Designing a nanobody against Leptospirillum ThiS

ThiS is a small sulfur carrier protein in thiamine biosynthesis, and the target here is the version from Leptospirillum. The binding site is made mostly of loops, with a short stretch of helix at one edge.

The target sequence: MDPEIHLSIPHPERTLTVVNHQTGTTLHLKPVKTVQALLRVLGLTPETVLVIQEDALLCDDDPLDPERPVEVRPVISGGSRP

The starting binder, a nanobody of 122 residues: QVQLQESGGGSVQAGGSLKLSCAASGRTFGIVEMGWFRQAPGQDREFVATILINGATYYADSVKGRFTISRDNAKNTGYLQMNSLKPEDTAVYYCAADTADSDYWGDEFDYWGQGTQVTVSS

Predicted structure:
Amino acid sequence: MDPEIHLSIPHPERTLTVVNHQTGTTLHLKPVKTVQALLRVLGLTPETVLVIQEDALLCDDDPLDPERPVEVRPVISGGSRP
Amino acid sequence: QVQLQESGGGSVQAGGSLKLSCAASGRTFGIVEMGWFRQAPGQDREFVATILINGATYYADSVKGRFTISRDNAKNTGYLQMNSLKPEDTAVYYCAADTADSDYWGDEFDYWGQGTQVTVSS
Repeated sequence: MDPEIHLSIPHPERTLTVVNHQTGTTLHLKPVKTVQALLRVLGLTPETVLVIQEDALLCDDDPLDPERPVEVRPVISGGSRP
Repeated sequence: QVQLQESGGGSVQAGGSLKLSCAASGRTFGIVEMGWFRQAPGQDREFVATILINGATYYADSVKGRFTISRDNAKNTGYLQMNSLKPEDTAVYYCAADTADSDYWGDEFDYWGQGTQVTVSS
């Protein structure tokens, strides 16, 4: 397969709004593709936070909608630990 | 390591419809965005539509309301339903894909199909 097409096509620039309830801050980031990418940029591990977008709890490899705010909340340790 | 193959192109009369398909193979689990672009002879390649893996869609103004992009996650296939076609829609249509291997949405798609010709006669 020849790499015959290398086209730079402008993607609309957007800012991802991240409401970080762990730190009490709101961030405006270059949009990342996935929850995993977000956590890497923020320096967080998946076990310590919940990531929520549009009222849906997201898993690490779930994509993020770049047009919607994302919330990061601390994991609340409670009663169900084996 | 993603290969893309377009299908569904052809010739139709103005006002007609076509549905393009883009079958992805290889390491498809990492695809986070699929898109359609088109290029008429002597013109720059232009954006048509994209769909993110979470279902969010974006369209060029020239096709909004007439074209619908969709994706079948189980088949790793993207689709472009083109209705109310006009002679101005005549072009080679290219499928493109971007993956989660990089963290940021970029200006470029990493993988491209070979293109399928769409010809709309007046």

Residues are numbered sequentially along each chain, without an antibody numbering scheme. None of these binders has been made or tested, so all structures and binding effects are predictions.

In the starting design, the nanobody's CDR3 loop lies along target K30 to K33, CDR2 meets target P63 to E67, and framework residues rest against target L7 and I9. Each new design is made from the best design so far and compared with it.

1. The first design pairs W105->V with G106->T in CDR3. W105 lies against target P31, V32, K33 and P66 and hydrogen bonds to the backbones of P31 and V32, while G106 only grazes target H11. The calculation strongly disfavors the pair. No reliable binding pose emerges. Valine may be too small to replace the ring, although either mutation could be responsible.

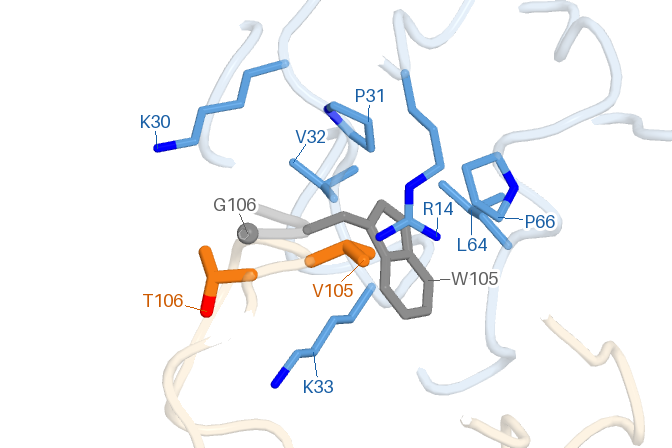
W105->V and G106->T near target P31, V32, K33 and P66, with old side chains in gray, new ones in orange and target residues in blue. The close-ups each come from a single predicted structure, whose polar contacts are dashed; the description keeps to bonds found in a majority of the models.

2. D98->A and D107->E change two CDR3 aspartates. D98 forms a salt bridge with target K33, and D107 brushes target I9. Predicted affinity decreases. The binder cannot be placed with confidence, but alanine cannot form a salt bridge, which is one plausible cause.

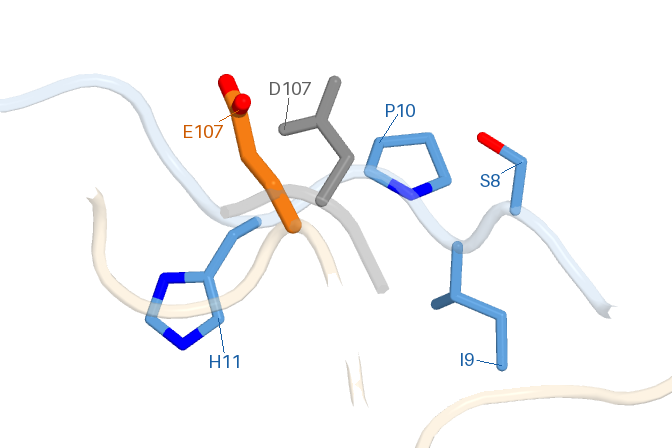
D107->E beside target S8 to H11, with the variant laid onto the earlier design's pose.

3. W105->Y and G106->D replace the tryptophan that sits against target P31 to K33 and P66, and the glycine near target H11. This pair is favored by the calculation and becomes the best design so far. Y105 keeps the packing and the backbone bond to target P31, while its side chain hydrogen bonds to the backbone of target L64 instead of V32. D106 has no steady contact, so a tyrosine linking two target loops is the likelier explanation, though its effect is not isolated.

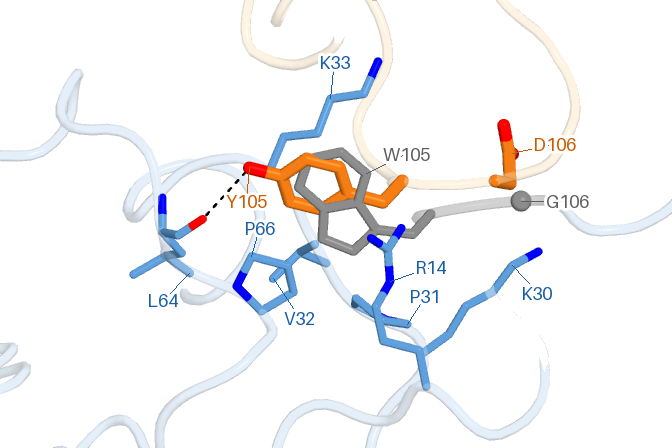
W105->Y and G106->D with target P31, V32, K33, L64 and P66.

4. In CDR2, N54->R replaces an asparagine that touches and hydrogen bonds to target D65. The mutation is expected to enhance affinity and is carried forward. R54 makes only glancing contacts, including with target Q53, E54 and D65, so direct interactions do not explain the gain. A positive charge may simply suit this acidic patch.

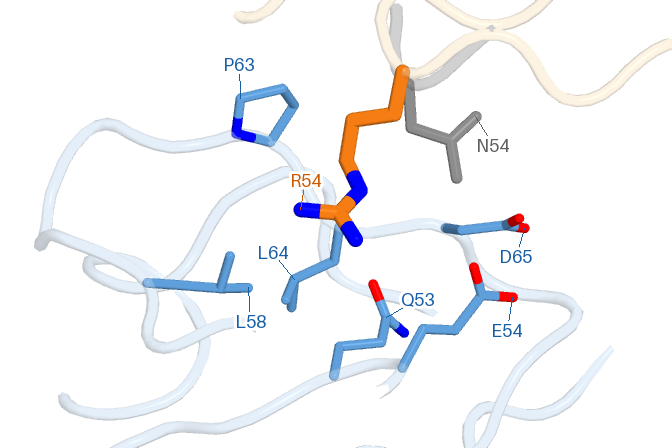
N54->R near target Q53, E54 and D65, with the old binder laid onto the new pose.

5. E108->W exchanges a CDR3 glutamate that contacts and hydrogen bonds to target H6. The calculation disfavors it. Tryptophan spreads over target H6, L7 and S8 but loses the hydrogen bond, suggesting that broader contact does not make up for the polar interaction or the negative charge.

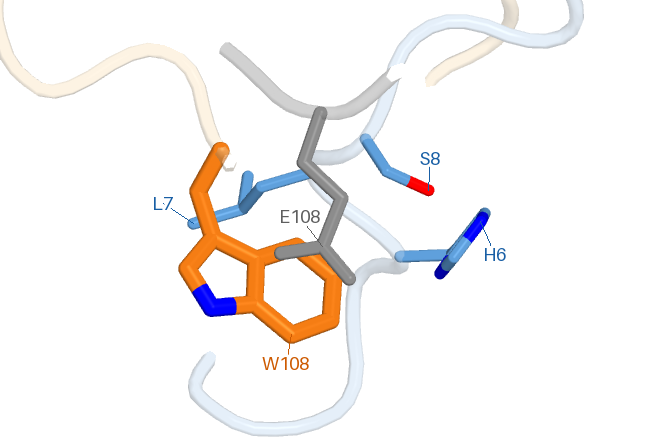
E108->W alongside target H6, L7 and S8.

6. D103->N removes a charge from CDR3. D103 forms a salt bridge with target R40, touches target A37 and shares a backbone hydrogen bond with target K33. Predicted affinity is essentially unchanged, and D103 stays. Asparagine keeps everything but the salt bridge, while binder R54 and Y58 gain contacts with target L64 and R14, respectively. The bridge appears dispensable, or those gains offset it.

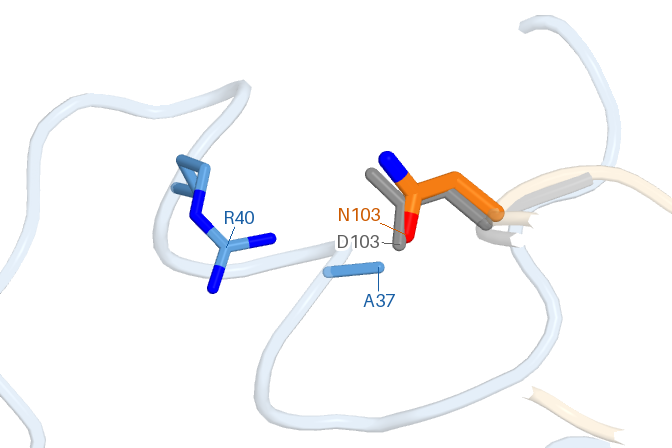
D103->N next to target A37 and R40.

7. Y104->R comes together with E108->Y. In CDR3, Y104 rests on target K30 and V32, and E108 hydrogen bonds to target H6. Predicted affinity decreases sharply. There is no dependable pose to inspect, but an arginine near target K30 could be repelled, and losing the ring at 104 or the glutamate at 108 could add to the cost.

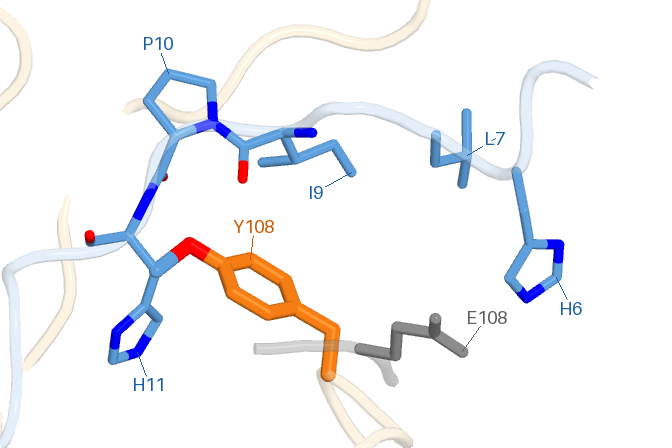
E108->Y with target H6, L7 and I9 to H11.

8. Y104->S, on its own, shrinks the side chain that covers target K30 and V32. It is expected to reduce affinity. Serine hardly reaches the target, and neighboring Y105 loses its hydrogen bonds to target P31 and L64, although binder E33 and Y105 pick up contacts with target H11. The ring at 104 probably both packs and holds its neighbor in position.

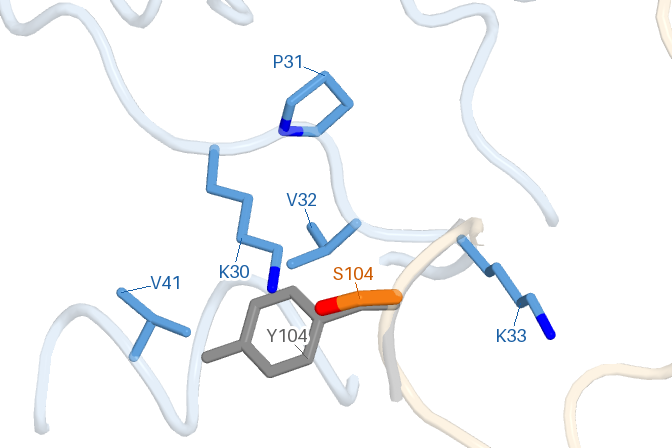
Y104->S beside target K30 to K33 and V41.

9. This design combines Y58->W in CDR2 with D107->S in CDR3. Y58 leans on target H11, while D107 only skims target L7, I9 and H11. The calculation shows no clear preference, so neither mutation is kept. W58 contacts target H11 and P12, and S107 contacts target S8 and I9. The added packing may be worth little, or the two effects may cancel.

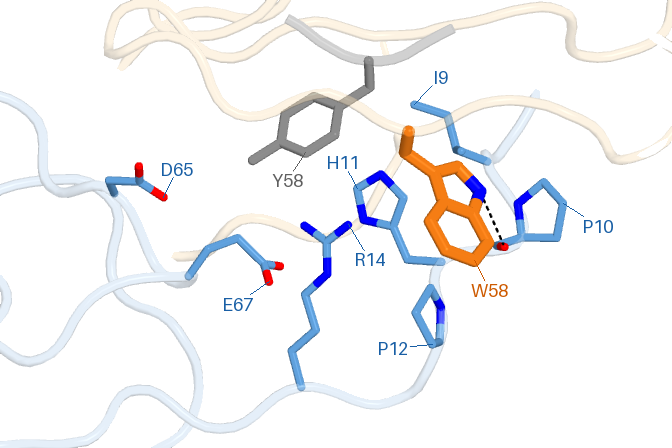
Y58->W near target H11, P12, R14 and E67.

10. Y104->G removes the side chain lying on target K30 and V32 altogether. A large decrease in predicted affinity follows, and the binding pose becomes uncertain. Like serine, glycine gives up the ring's packing, and its extra backbone flexibility may further unsettle CDR3.

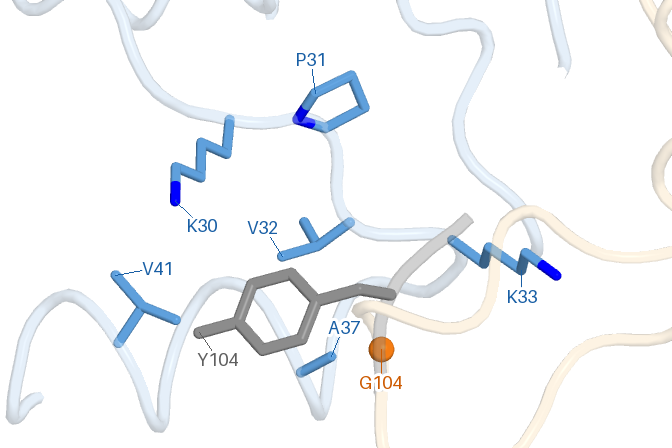
Y104->G with target K30 to K33, A37 and V41.

11. A56->R lengthens a CDR2 residue that scarcely reaches target D65. Predicted affinity increases, making this the best design so far. R56 forms salt bridges with target D65 and E67, and binder R54 gains contact with target L64. Pairing with the two acids apparently outweighs the nearby positive charge of target R68.

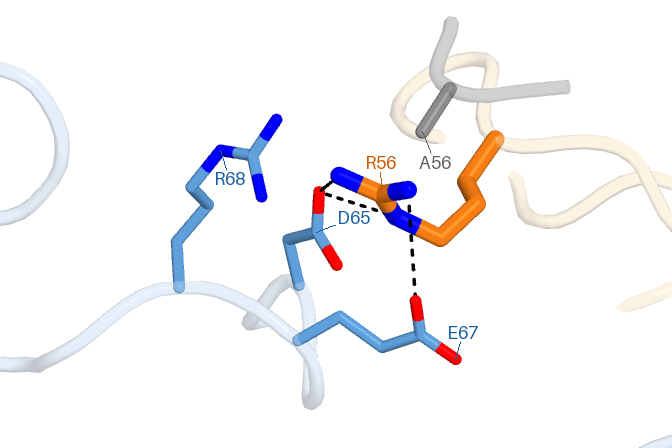
A56->R beside target D65, E67 and R68.

12. Y58->H is paired with D103->P. At this stage Y58 touches target H11 and E67 and hydrogen bonds to target R14 and E67, while D103 engages target K33, A37 and R40. The calculation favors the design, and both mutations are kept. H58 retains the H11 and E67 interactions, and P103 keeps only the backbone bond to K33. Binder E33 gains a salt bridge with target R14, and binder R56 now touches target R68. The smaller histidine may let R14 find its new partner, but neither mutation can be credited alone.

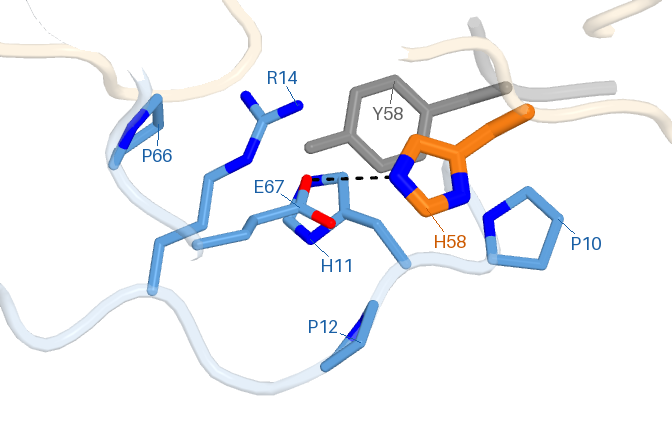
Y58->H among target H11, R14 and E67.

13. H58->F replaces the histidine that contacts target H11 and hydrogen bonds to target E67. The expected effect is reduced affinity. Phenylalanine touches both residues but cannot make the hydrogen bond, and binder D107 loses contact with target H11. This position seems to need a polar group on its ring.

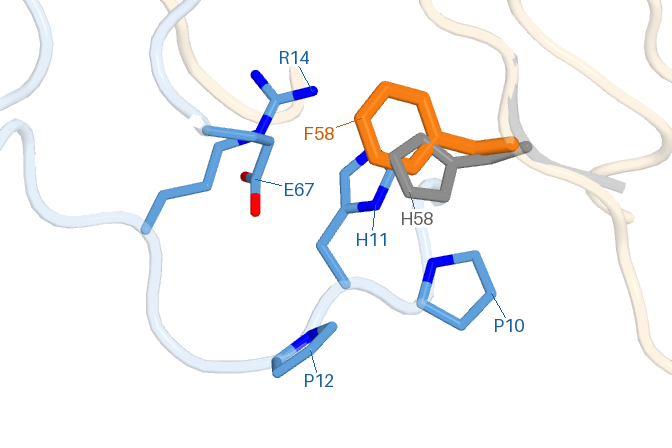
H58->F with target P10 to P12, R14 and E67.

14. I53->T in CDR2 accompanies P103->R in CDR3. I53 sits against target P63, and P103 makes the backbone bond to target K33. Together they are expected to enhance affinity, and both are carried forward. Those contacts persist, R103 adds packing against target V32 and V41, and framework R45 reaches target I5. Arginine's long hydrocarbon stem may be useful enough to offset the like charge of target R40, although T53 could also contribute.

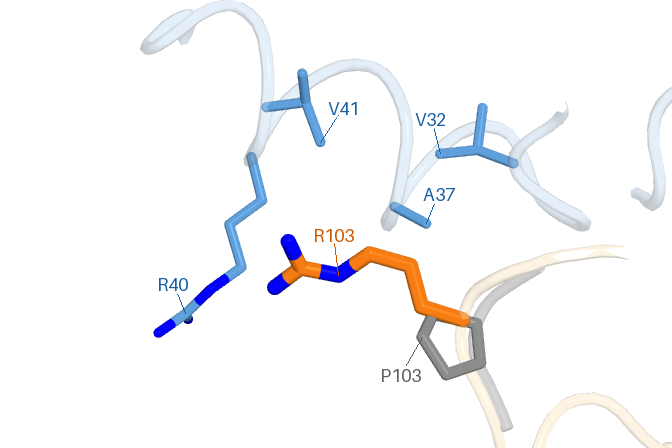
P103->R near target V32, A37, R40 and V41.

15. D98->S changes only the aspartate that forms a salt bridge with target K33. It is strongly disfavored by the calculation. Serine still hydrogen bonds to K33, which suggests that the negative charge is what matters. The effect also spreads, as binder H58 loses its contacts with target P10 and H11, and binder D107 loses a hydrogen bond to that same H11.

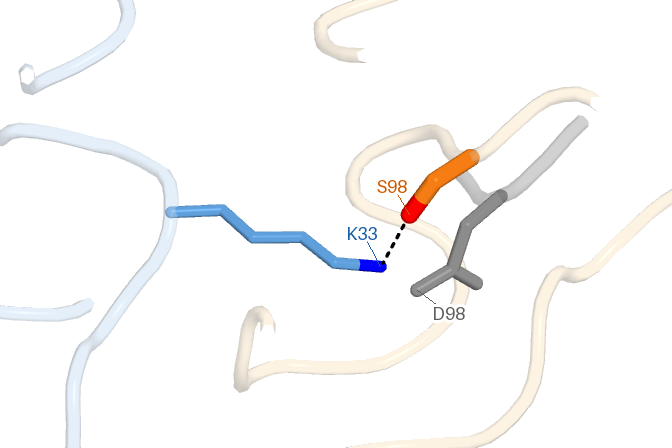
D98->S facing target K33.

16. A100->Y enlarges a CDR3 alanine that lightly touches target K33 and T34. Predicted affinity falls steeply. Tyrosine lies against target K33, T34 and P63, while binder R45 loses target I5. These contacts do not readily explain so large a loss, though the ring may crowd the arrangement around K33.

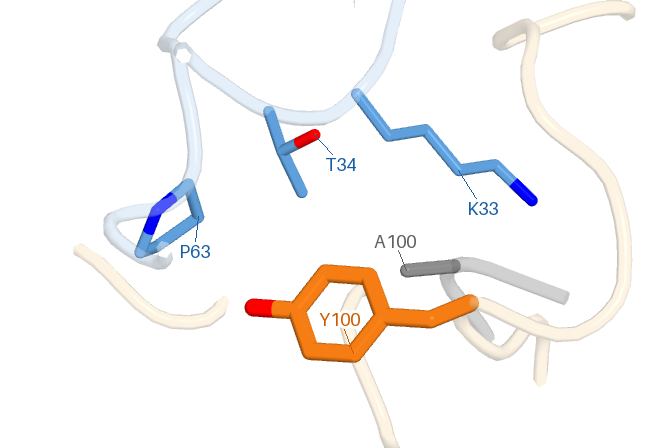
A100->Y with target K33, T34 and P63.

17. R54->I replaces an arginine that by now hydrogen bonds to target Q53, forms a salt bridge with target E54 and lies along target P63 to D65. The mutation is expected to reduce affinity. Isoleucine keeps contact with P63 and D65 but makes none of the polar bonds, which probably accounts for the loss. Salt bridges from binder R56 to target E54 and from binder E33 to target R14 also disappear.

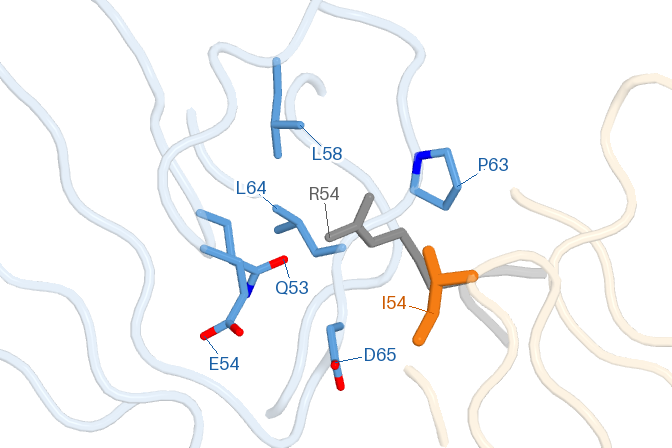
R54->I beside target Q53, E54 and P63 to D65.

18. R54->S and H58->D both alter CDR2, where R54 engages target Q53, E54 and P63 to D65, and H58 engages target P10, H11 and E67. The calculation disfavors this design by a wide margin and yields no trustworthy pose. Removing a positive charge and adding a negative one plausibly makes the loop a poor match for the acidic patch.

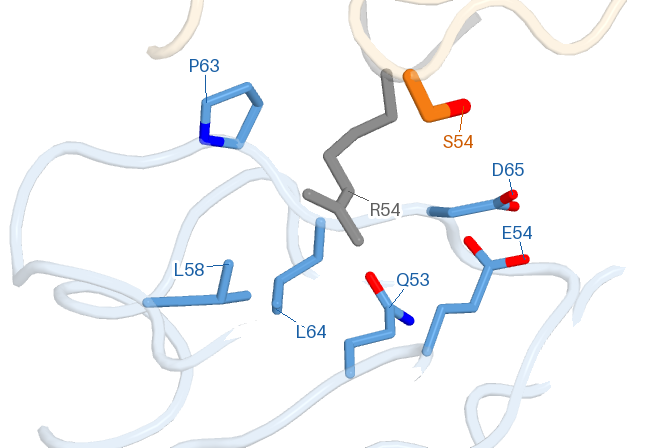
R54->S near target Q53, E54 and D65, with the variant laid onto the earlier design's pose.

19. Y105->W is combined with D107->S. Y105 rests on target P31 to K33 and P66 and bonds to the backbone of target L64. D107 now touches target I9, hydrogen bonds to target H11 and forms a salt bridge with target R14. The pair is expected to reduce affinity greatly. W105 bonds to the backbone of target V32 instead of L64, and S107 merely grazes I9. Binder E33 also loses its bridge to R14, and framework F37 and F47 lose target L7 and I9. Either mutation, or both, could lie behind this loosening.

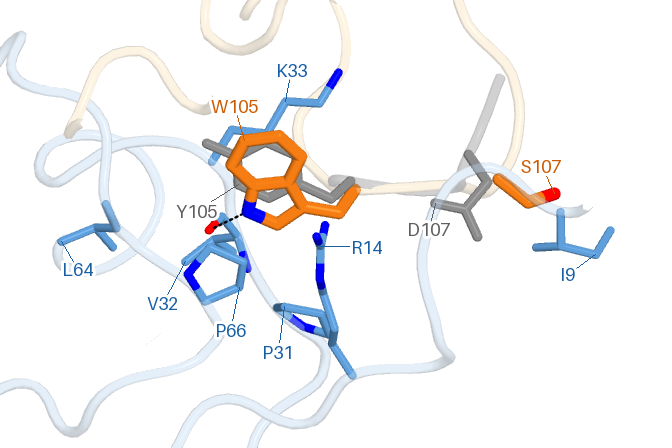
Y105->W and D107->S with target I9, R14, V32, L64 and P66.

The best design overall is design 14, which carries I53->T, N54->R, A56->R, Y58->H, D103->R, W105->Y and G106->D. The calculation strongly favors it over the starting nanobody, and its interface is predicted with confidence.

Its sequence: QVQLQESGGGSVQAGGSLKLSCAASGRTFGIVEMGWFRQAPGQDREFVATILTRGRTHYADSVKGRFTISRDNAKNTGYLQMNSLKPEDTAVYYCAADTADSRYYDDEFDYWGQGTQVTVSS

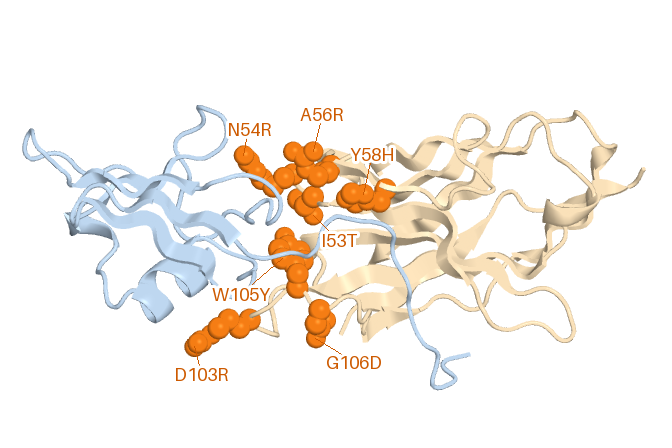
The final complex, with the target in pale blue, the binder in pale orange and side chains that differ from the start as orange spheres.

Against ThiS, the predictions favor a CDR3 anchored along target K30 to K33. That means a negative charge at binder position 98 for target K33, an aromatic ring at 104, and a tyrosine at 105 that reaches the backbone of target L64. Position 103 is more tolerant, keeping its backbone bond with every side chain tried, and arginine there adds packing.

In CDR2, they favor arginines at 54 and 56 facing target E54, D65 and E67, with a hydrogen-bonding ring such as histidine at 58. Acidic binder residues at 33 and 107 pair with target R14, and framework F37 and F47 cover target L7, I9 and P10, although no single mutation establishes the worth of these contacts.

The calculation argues against neutralizing binder D98, shrinking Y104, placing purely hydrophobic side chains at 54 or 58, and adding bulky rings at 100 or 108. On this surface, predicted affinity seems to depend more on matched charges and well-placed hydrogen bonds than on extra contact alone.